Scientist: An arginine stands between a phenylalanine and two lysines on one helix of our target, RNA polymerase subunit sigma-24 from Bacteroidota.

The target sequence is: MNYNSANRLSDKQLVERVLRGDHHAFGLIVKDTQKLVGQIVGRMISHAEDRKDIIQDVYLKTFKHLSGFRHAAKLSTWIGNIAYNTCINFLKRRRLRVVGDEGFPEAAAHDYDGGTEALIEGRELAGIIAARIEELPPLYKMLLVLFHQEGLSYSDIGQITSLPEGTIKSYLFRARKQLKESVLMQYKKDEL

The starting minibinder, 63 residues long, is: MSEKEIIKKEVNELKRFVSILLILLQIMLDSTSNEEDRKEIEKAETAAEDIFKYLVKVEEKLQ

Structure prediction before any mutation:
């Protein structure tokens, strides 16, 4: 039995309903995209109140500009681009850089569950890696999460970020290299 | 927390571990030039990807 989106409205149907004034259809768009938007905003923006405000702004912009959506990409990817650009503009107003080559201020440590007792008891390596991922520059962290954890294609990420595929591959390579170096420092260089 | 919510949490934790394994395998590929070694790492990567896809399906059934 096929349980994919057979029982769900397509992007085109959702958009058409919203544009005709169907208030529930926009709620379905939010429900369908909030995980991706949360991952983008959560990795780019450290302060919880700022993340909340930015997510609200993303969906206000989504609603405002929905009539301009041309179905050249998935609706979720188009909204992901709005989320990404909203984060970039927020960081620019704070004069913060988002790419790792230029450095990113480390003032933005945020709360997370990386140190739970269950993780300590037997899953120490995975916990170390998760914590080191959270320390990466915002753009590197977001790209790692979208590509490796959310499974987005280079094409999807390119549509979200407006970055060329070669640039995305280069940034992912640098992010993984920085992660490798950070993990190795924590494990000590003493072979045993 | 209900039993269903506990199981959802455990499945999500397994997905996280497998995704971290996938990152580690790609880091190994980044550092490995020997073609036979790369093929062995790619076999492990394929197996981990299959496990990840299975966990996604299990997660969907828990909704």
């Amino acid at each position: 039995m096929n349980y994919n989106s057979a029982n769900r409205l397509s992007d085109k149907q959702l958009v058409e309903r919203v544009l005709r004034g169907d208030h529930h259809a926009f709620g379905l768009i939010v429900k369908d995209t909030q995980k991706l938007v949360g991952q983008i905003v959560g990795r780019m923006i450290s302060h919880a109140e700022d993340r909340k405000d930015i997510i609200q702004d993303v969906y206000l912009k989504t609603f405002k500009h929905l009539s301009g959506f041309r179905h050249a990409a998935k609706l979720s990817t188009w909204i992901g681009n709005i989320a990404y650009n909203t984060c970039i503009n927020f960081l620019k107003r704070r004069r913060l850089r988002v790419v790792g080559d230029e450095g990113f201020p480390e003032a933005a440590a945020h709360d997370y569950d990386g140190g739970t007792e269950a993780l300590i008891e037997g899953r120490e390596l995975a916990g170390i890696i998760a914590a080191r991922i959270e320390e990466l520059p915002p753009l590197y962290k977001m790209l790692l999460v979208l590509f490796h954890q959310e499974g987005l294609s280079y094409s999807d990420i390119g549509q979200i970020t407006s970055l060329p595929e070669g640039t995305i591959k280069s940034y992912l390579f640098r992010a993984r290299k920085q992660l490798k170096e950070s993990v190795l420092m924590q494990y000590k260089k003493d072979e045993l | 927390m209900s039993e269903k919510e506990i199981i959802k949490k455990e499945v999500n934790e397994l997905k996280r571990f497998v995704s971290i394994l996938l990152i580690l395998l790609q880091i190994m590929l980044d550092s490995t030039s020997n073609e036979e070694d790369r093929k062995e790492i790619e076999k492990a990567e394929t197996a981990a990807e299959d496990i990840f896809k299975y966990l996604v399906k299990v997660e969907e059934k828990l909704q």

How does the binder meet that arginine?

Colleague: Every structure and outcome here is computed, not measured. The arginine is target R176. Binder Q26 and I27 lie against it, and D30 forms a salt bridge with it. Earlier along the binder's first helix, I23 meets target H148, while F17, I20 and L24 cover the nonpolar patch around target A126 and I129.

Scientist: Each swap changes the binder, and each design is compared with the working design, the best so far. Is I27→T predicted to be the better binder?

Colleague: No, predicted far worse. Binder I27 rests against target L179 and the long side chains of R176 and K180. Threonine is smaller and polar, so it probably covers that surface poorly. No reliable bound arrangement emerges, and I27 stays.

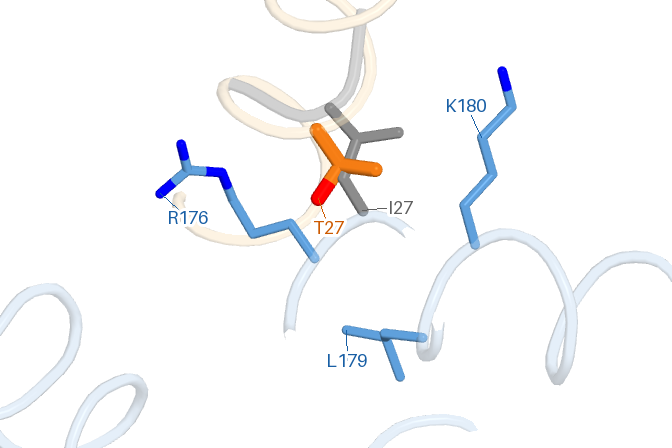
I27→T beside target R176, L179 and K180, with the old side chain gray, the new one orange and target residues blue. The close-ups each come from a single predicted structure, whose polar contacts are dashed; only those that persist from model to model count as bonds in the text.

Scientist: Choose a label for F17→Y, S19→I, I23→L and D30→R together: beneficial, detrimental or neutral.

Colleague: Strongly detrimental, by prediction, so none is kept. Originally, binder F17 meets target R123 and A126, S19 meets Q149, I23 meets H148, and D30 pairs with R176. The variant cannot be placed with confidence. An arginine facing R176 may be repelled, but any of the four swaps could contribute.

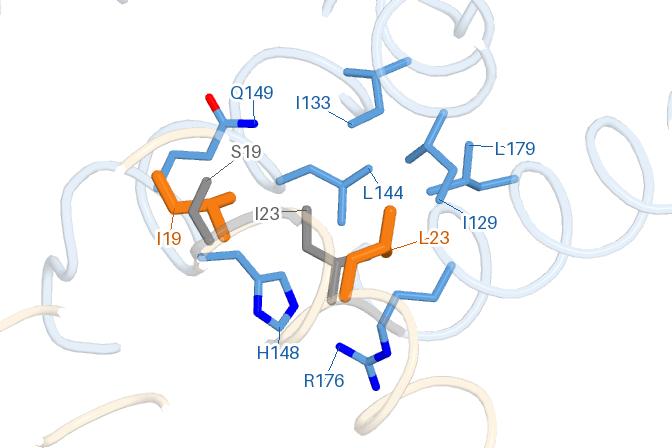
I23→L and S19→I laid onto the earlier design's pose, near target L144, H148 and Q149.

Scientist: Does Q63→L help, hurt or make no difference?

Colleague: It makes little predicted difference. Neither side chain holds a lasting contact with the target from the binder's tail. The starting sequence remains the working design.

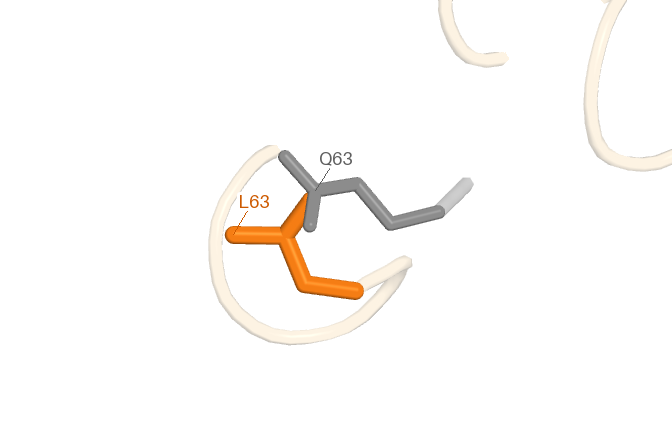
Q63→L, with no target residue near enough to draw.

Scientist: How do F17→V, I23→V and I27→Q change binding?

Colleague: They sharply erode predicted binding and are dropped. The valines shorten the side chains facing target R123, A126 and H148, and glutamine brings a polar amide to the position beside target L179. Lost nonpolar coverage is a plausible cause, though there is no trustworthy complex to inspect.

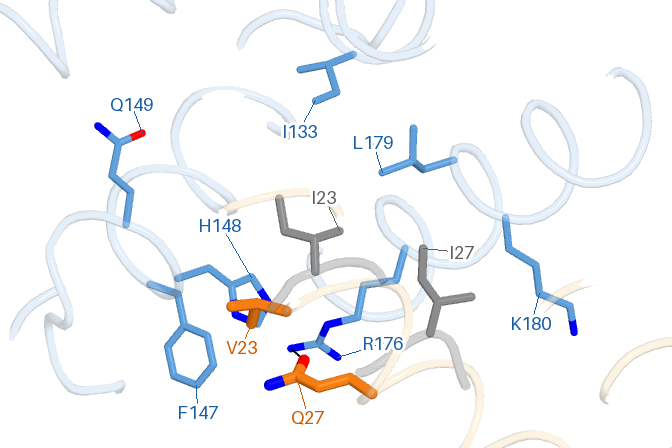
I27→Q and I23→V with target H148, R176, L179 and K180.

Scientist: Is the R16→K design predicted to bind better?

Colleague: No, predicted comparable. Binder R16 grazes target A130, and the lysine grazes Q149 instead. The positive charge is preserved and both contacts are marginal, which fits the result. The working design is unchanged.

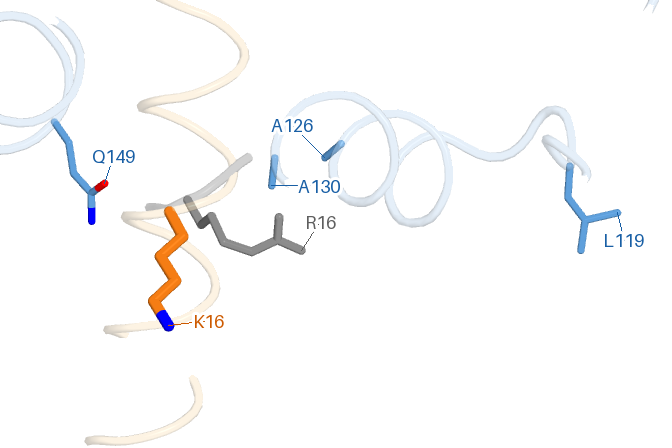
R16→K near target A126, A130 and Q149.

Scientist: Which label fits D30→E with F52→Q?

Colleague: Beneficial, as predicted affinity goes, and this becomes the working design. Binder E30 keeps the contact with target F173 and the bridge to R176. On the second helix, F52 only brushed target Q149, whereas Q52 hydrogen-bonds to the backbone of F147 and H148, something a phenyl ring cannot do. Elsewhere, binder K15 gains a bridge to target E150 and S19 reaches H148, although E59 nears the like-charged E150 and I27 leaves L179. The new hydrogen bonds are an attractive explanation, but neither swap is isolated.

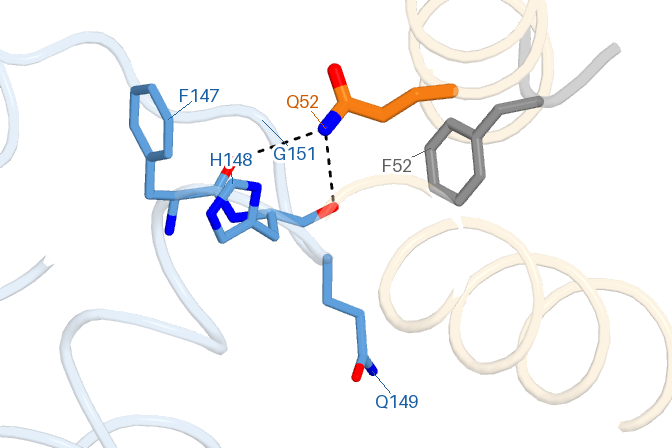
F52→Q beside target F147, H148, Q149 and G151.

Scientist: How do you rate L24→F, Q52→F, E59→K and Q63→K?

Colleague: They hurt predicted binding, so we leave them out. Binder F24 still meets target I129, and position 63 loses only a faint touch on K31. But F52 gives up the backbone hydrogen bonds, and K59 puts a positive charge by target K35, where glutamate made a salt bridge. Binder K15 also loses its bridge to E150. These polar losses may add up.

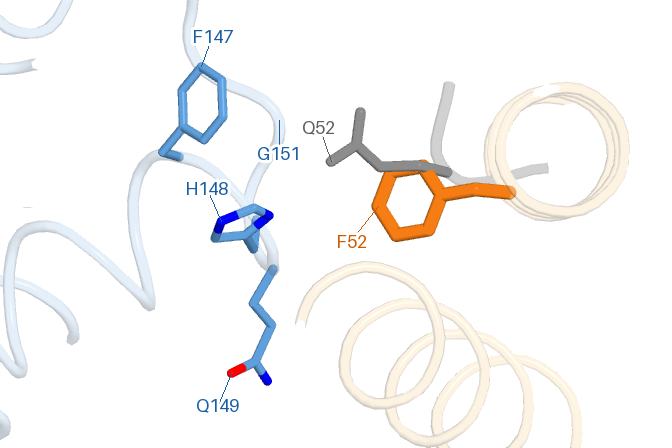
Q52→F beside target F147, H148, Q149 and G151.

Scientist: What do Q26→Y, I27→E and E59→Y do to binding?

Colleague: They greatly weaken it in the prediction, leaving no dependable pose, and are discarded. Binder Q26 and I27 lay against target R176, I27 also met K180, and E59 bridged to K35. Glutamate at 27 might seem suited to those positive neighbours, but their stems are hydrocarbon and may prefer isoleucine. That fits the threonine and glutamine designs too.

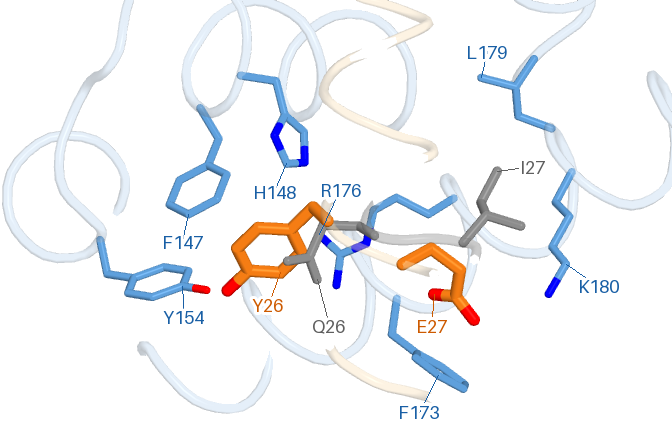
Q26→Y and I27→E among target H148, F173, R176 and K180.

Scientist: Is a design with S19→Y and I20→L expected to be better?

Colleague: No, expected to be comparable, and it is not adopted. Binder Y19 keeps target H148 and Q149 and adds V145, while L20 keeps A126 but loses I129. Binder Q26 and Q52 gain contacts, but N12 loses its hydrogen bond to target K35 and K15 its bridge to E150. Gains and losses may cancel.

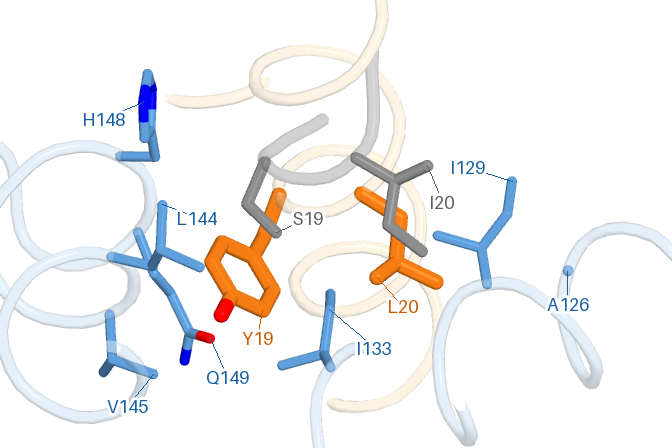
S19→Y and I20→L with target A126, I129, V145, H148 and Q149.

Scientist: Are S19→Q, I23→L and E30→L beneficial, detrimental or neutral?

Colleague: Predicted to be severely detrimental, so the working design stands. There, binder S19 meets target H148 and Q149, I23 nestles among L144, H148 and R176, and E30 bridges to R176. Leucine cannot make that bridge, and its different branching may fit poorly at 23. The variant's placement is too uncertain to tell which matters.

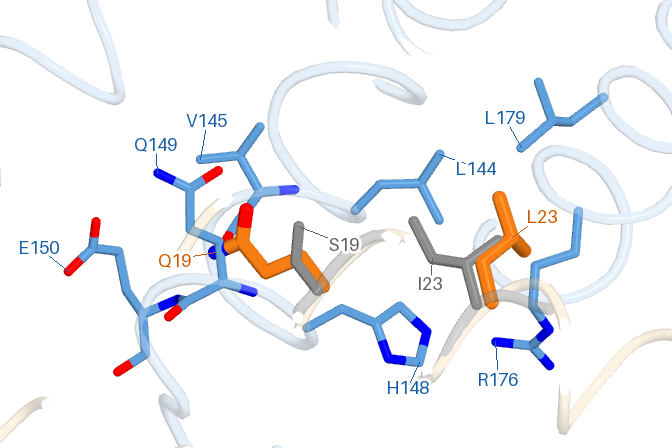
I23→L and S19→Q laid onto the earlier design's pose, near target L144, H148, Q149 and R176.

Scientist: Rate I20→V, E30→I and V56→Y: helpful, harmful or neutral?

Colleague: Very harmful to predicted binding, and none carries forward. Valine shortens the side chain on target A126 and I129, isoleucine removes the charge paired with R176, and tyrosine adds bulk where binder V56 skimmed Q149 and E150. With no convincing complex, each remains a suspect.

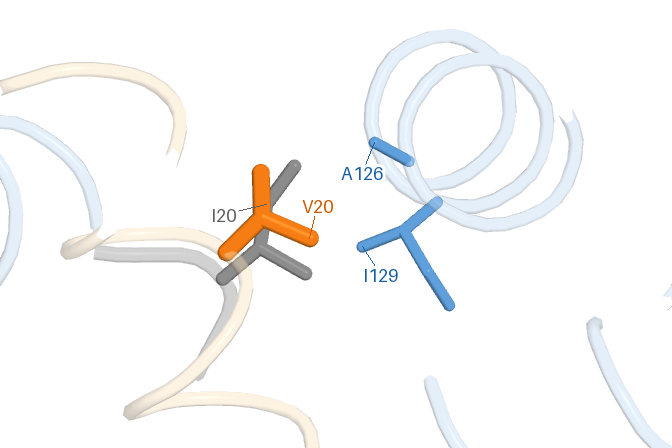
I20→V beside target A126 and I129.

Scientist: How does E30→Y alone change binding?

Colleague: It drastically erodes predicted binding, so E30 stays. Tyrosine could in principle lie against target F173, but it cannot replace the salt bridge to R176, and no settled pose appears. This single swap suggests that position 30 needs an acid, consistent with the designs carrying arginine, leucine or isoleucine there.

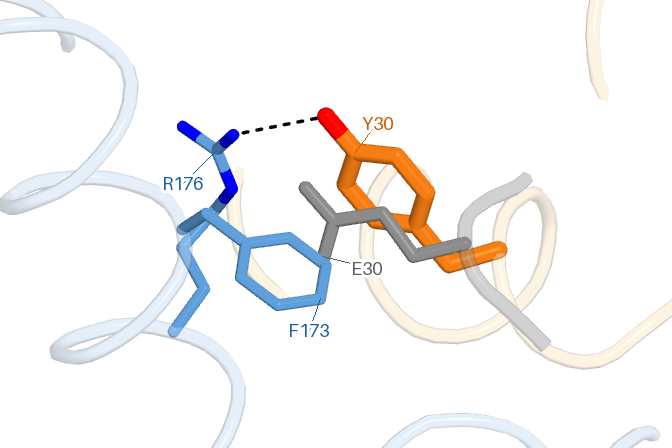
E30→Y beside target F173 and R176.

Scientist: Do L22→F, I23→S, E30→R and K61→V make a better predicted binder?

Colleague: No, a far worse one, which cannot be placed reliably and is set aside. Binder L22 hardly reached target H148, and K61 had no stable contact. The likelier causes are serine, small and polar for the space by target L144 and H148, and arginine, which reverses the charge facing R176.

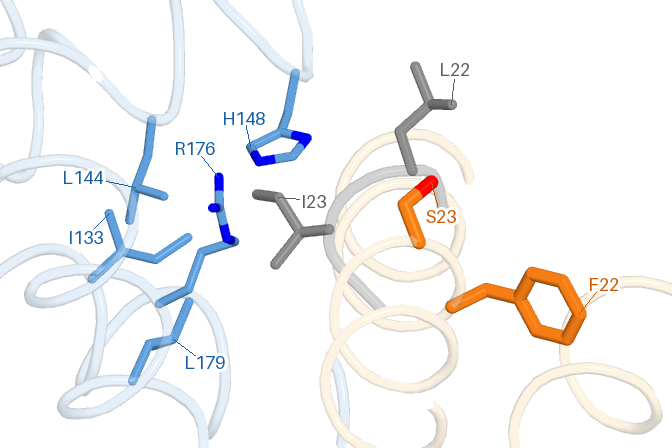
I23→S and L22→F near target L144, H148 and R176.

Scientist: What label would you give S31→V with Q52→I?

Colleague: Detrimental, in the prediction, and neither is kept. Both replace hydrogen-bonding groups with hydrocarbon: binder position 31 loses its bond to target K180, and 52 its bonds to the F147 and H148 backbone. Only glancing contacts replace them. Binder E30 gains a bridge to K180 but leaves F173, and I27 slips off R176. These sites seem to prefer polar partners.

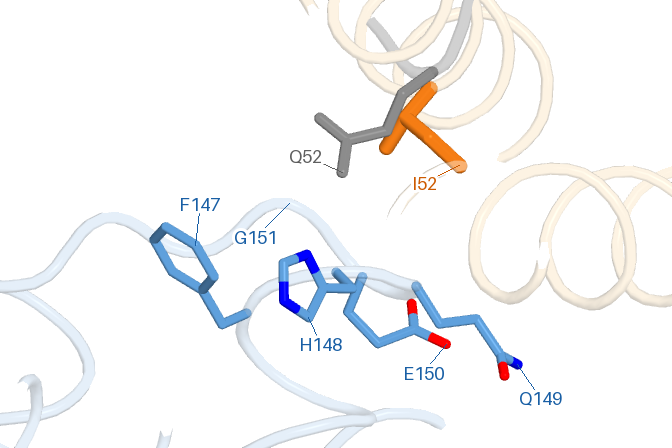
Q52→I beside target F147, H148, Q149 and G151.

Scientist: Does E60→R help, hurt or leave things level?

Colleague: It helps predicted binding and joins the working design. The contacts don't explain why. Binder E60, on the second helix, had no persistent partner, and R60 sits near target R8, another positive charge.

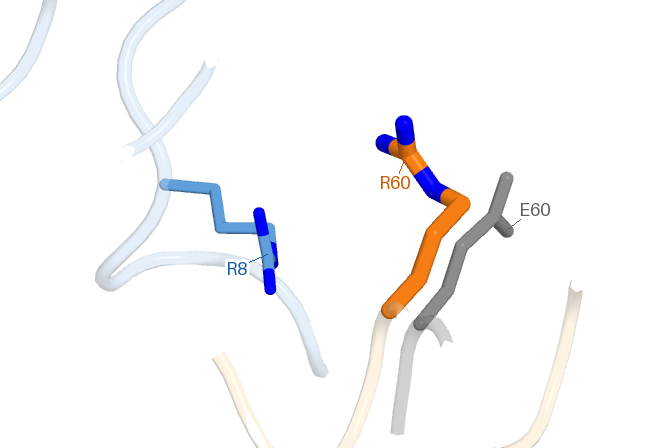
E60→R near target R8.

Scientist: How do E10→I and V56→N affect binding?

Colleague: They weaken predicted binding, so both are left out. Binder position 10 has no steady contact either way, and N56 brushes target E150 much as valine did. Elsewhere, binder K15 comes away from target Q149, S19 from H148 and R60 from R8, while Q26 and Q52 gain contacts. No clear cause stands out.

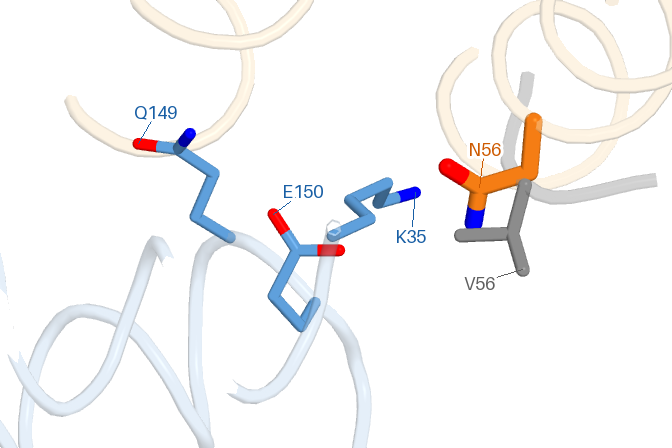
V56→N near target K35, Q149 and E150.

Scientist: Is the design with S19→G, L21→I and V56→N predicted to be better?

Colleague: Yes, predicted better, and all three enter the working design. Lacking a side chain, binder G19 only skims target H148 and Q149. I21 makes no lasting contact, and N56 grazes E150. Binder Q26 gains target H148 and Q52 bonds to the Q149 backbone, but both also happened in the previous design, so they hardly explain the gain. Since V56→N appears in both, its own effect is unresolved.

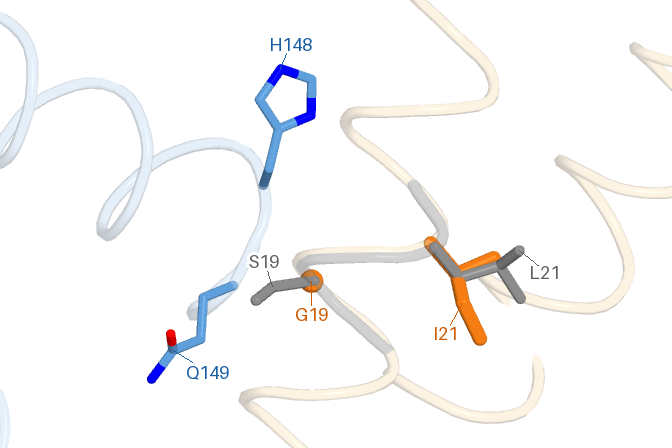
S19→G and L21→I with target H148 and Q149.

Scientist: Choose a label for R16→K, S31→D, E45→I and Q63→L.

Colleague: Beneficial, by prediction, and all four are kept. Binder S31 hydrogen-bonded to target K180, whereas D31 forms salt bridges with both K177 and K180. Binder K16 rests on target Q149 as arginine did, I45 has no regular partner, and L63 lightly touches R8, K31 and D32. The new bridges are a plausible cause, since R16→K and Q63→L were each neutral on the starting design, but S31→D is never seen alone.

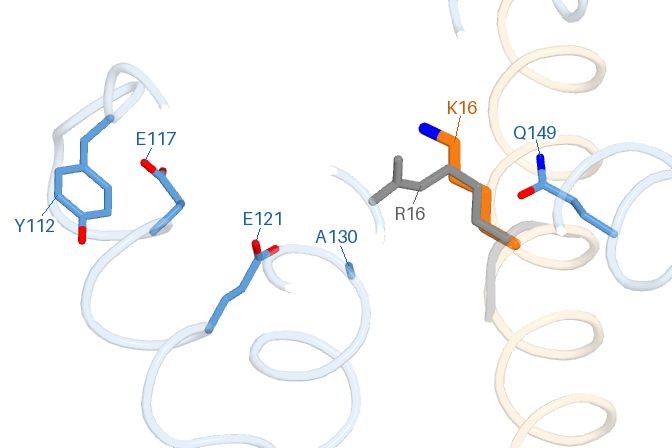
R16→K with target Y112, E117, E121, A130 and Q149.

Scientist: Which design is best overall?

Colleague: That one, with a confidently modelled interface and far better predicted binding than the start. It carries R16→K, S19→G, L21→I, D30→E, S31→D, E45→I, F52→Q, V56→N, E60→R and Q63→L.

Its sequence is: MSEKEIIKKEVNELKKFVGIILILLQIMLEDTSNEEDRKEIEKAITAAEDIQKYLNKVERKLL

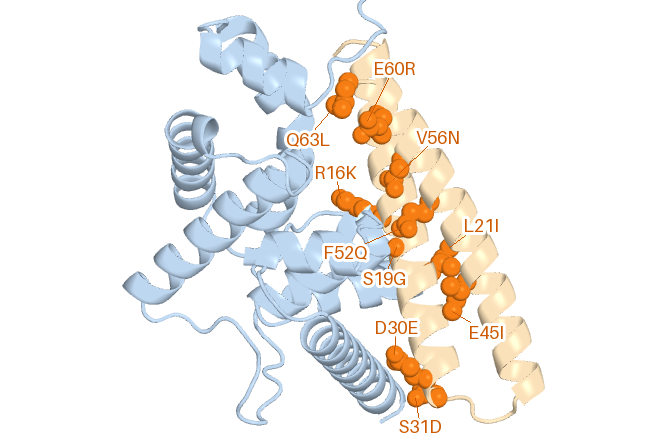
The final complex, with the target pale blue, the binder pale orange and side chains that differ from the start as orange spheres.

Scientist: So what does this target want from a binder?

Colleague: The predictions favor a nonpolar stripe on the first helix: binder F17, I20 and L24 over target A126 and I129, I23 against H148, and I27 against R176 and K180. Acids finish that stripe, with binder E30 pairing with target R176 and D31 with K177 and K180.

Alongside it they favor polar partners. Binder Q52 hydrogen-bonds to the target backbone at H148 and Q149, and in the final complex N56 does so at E150. Binder K15 pairs with target E150, while N12 and E59 engage K35.

They disfavor losing the acid at 30 or making 27 polar. Less certainly, because those swaps came in groups, they also disfavor replacing I23 or putting a nonpolar side chain at 52.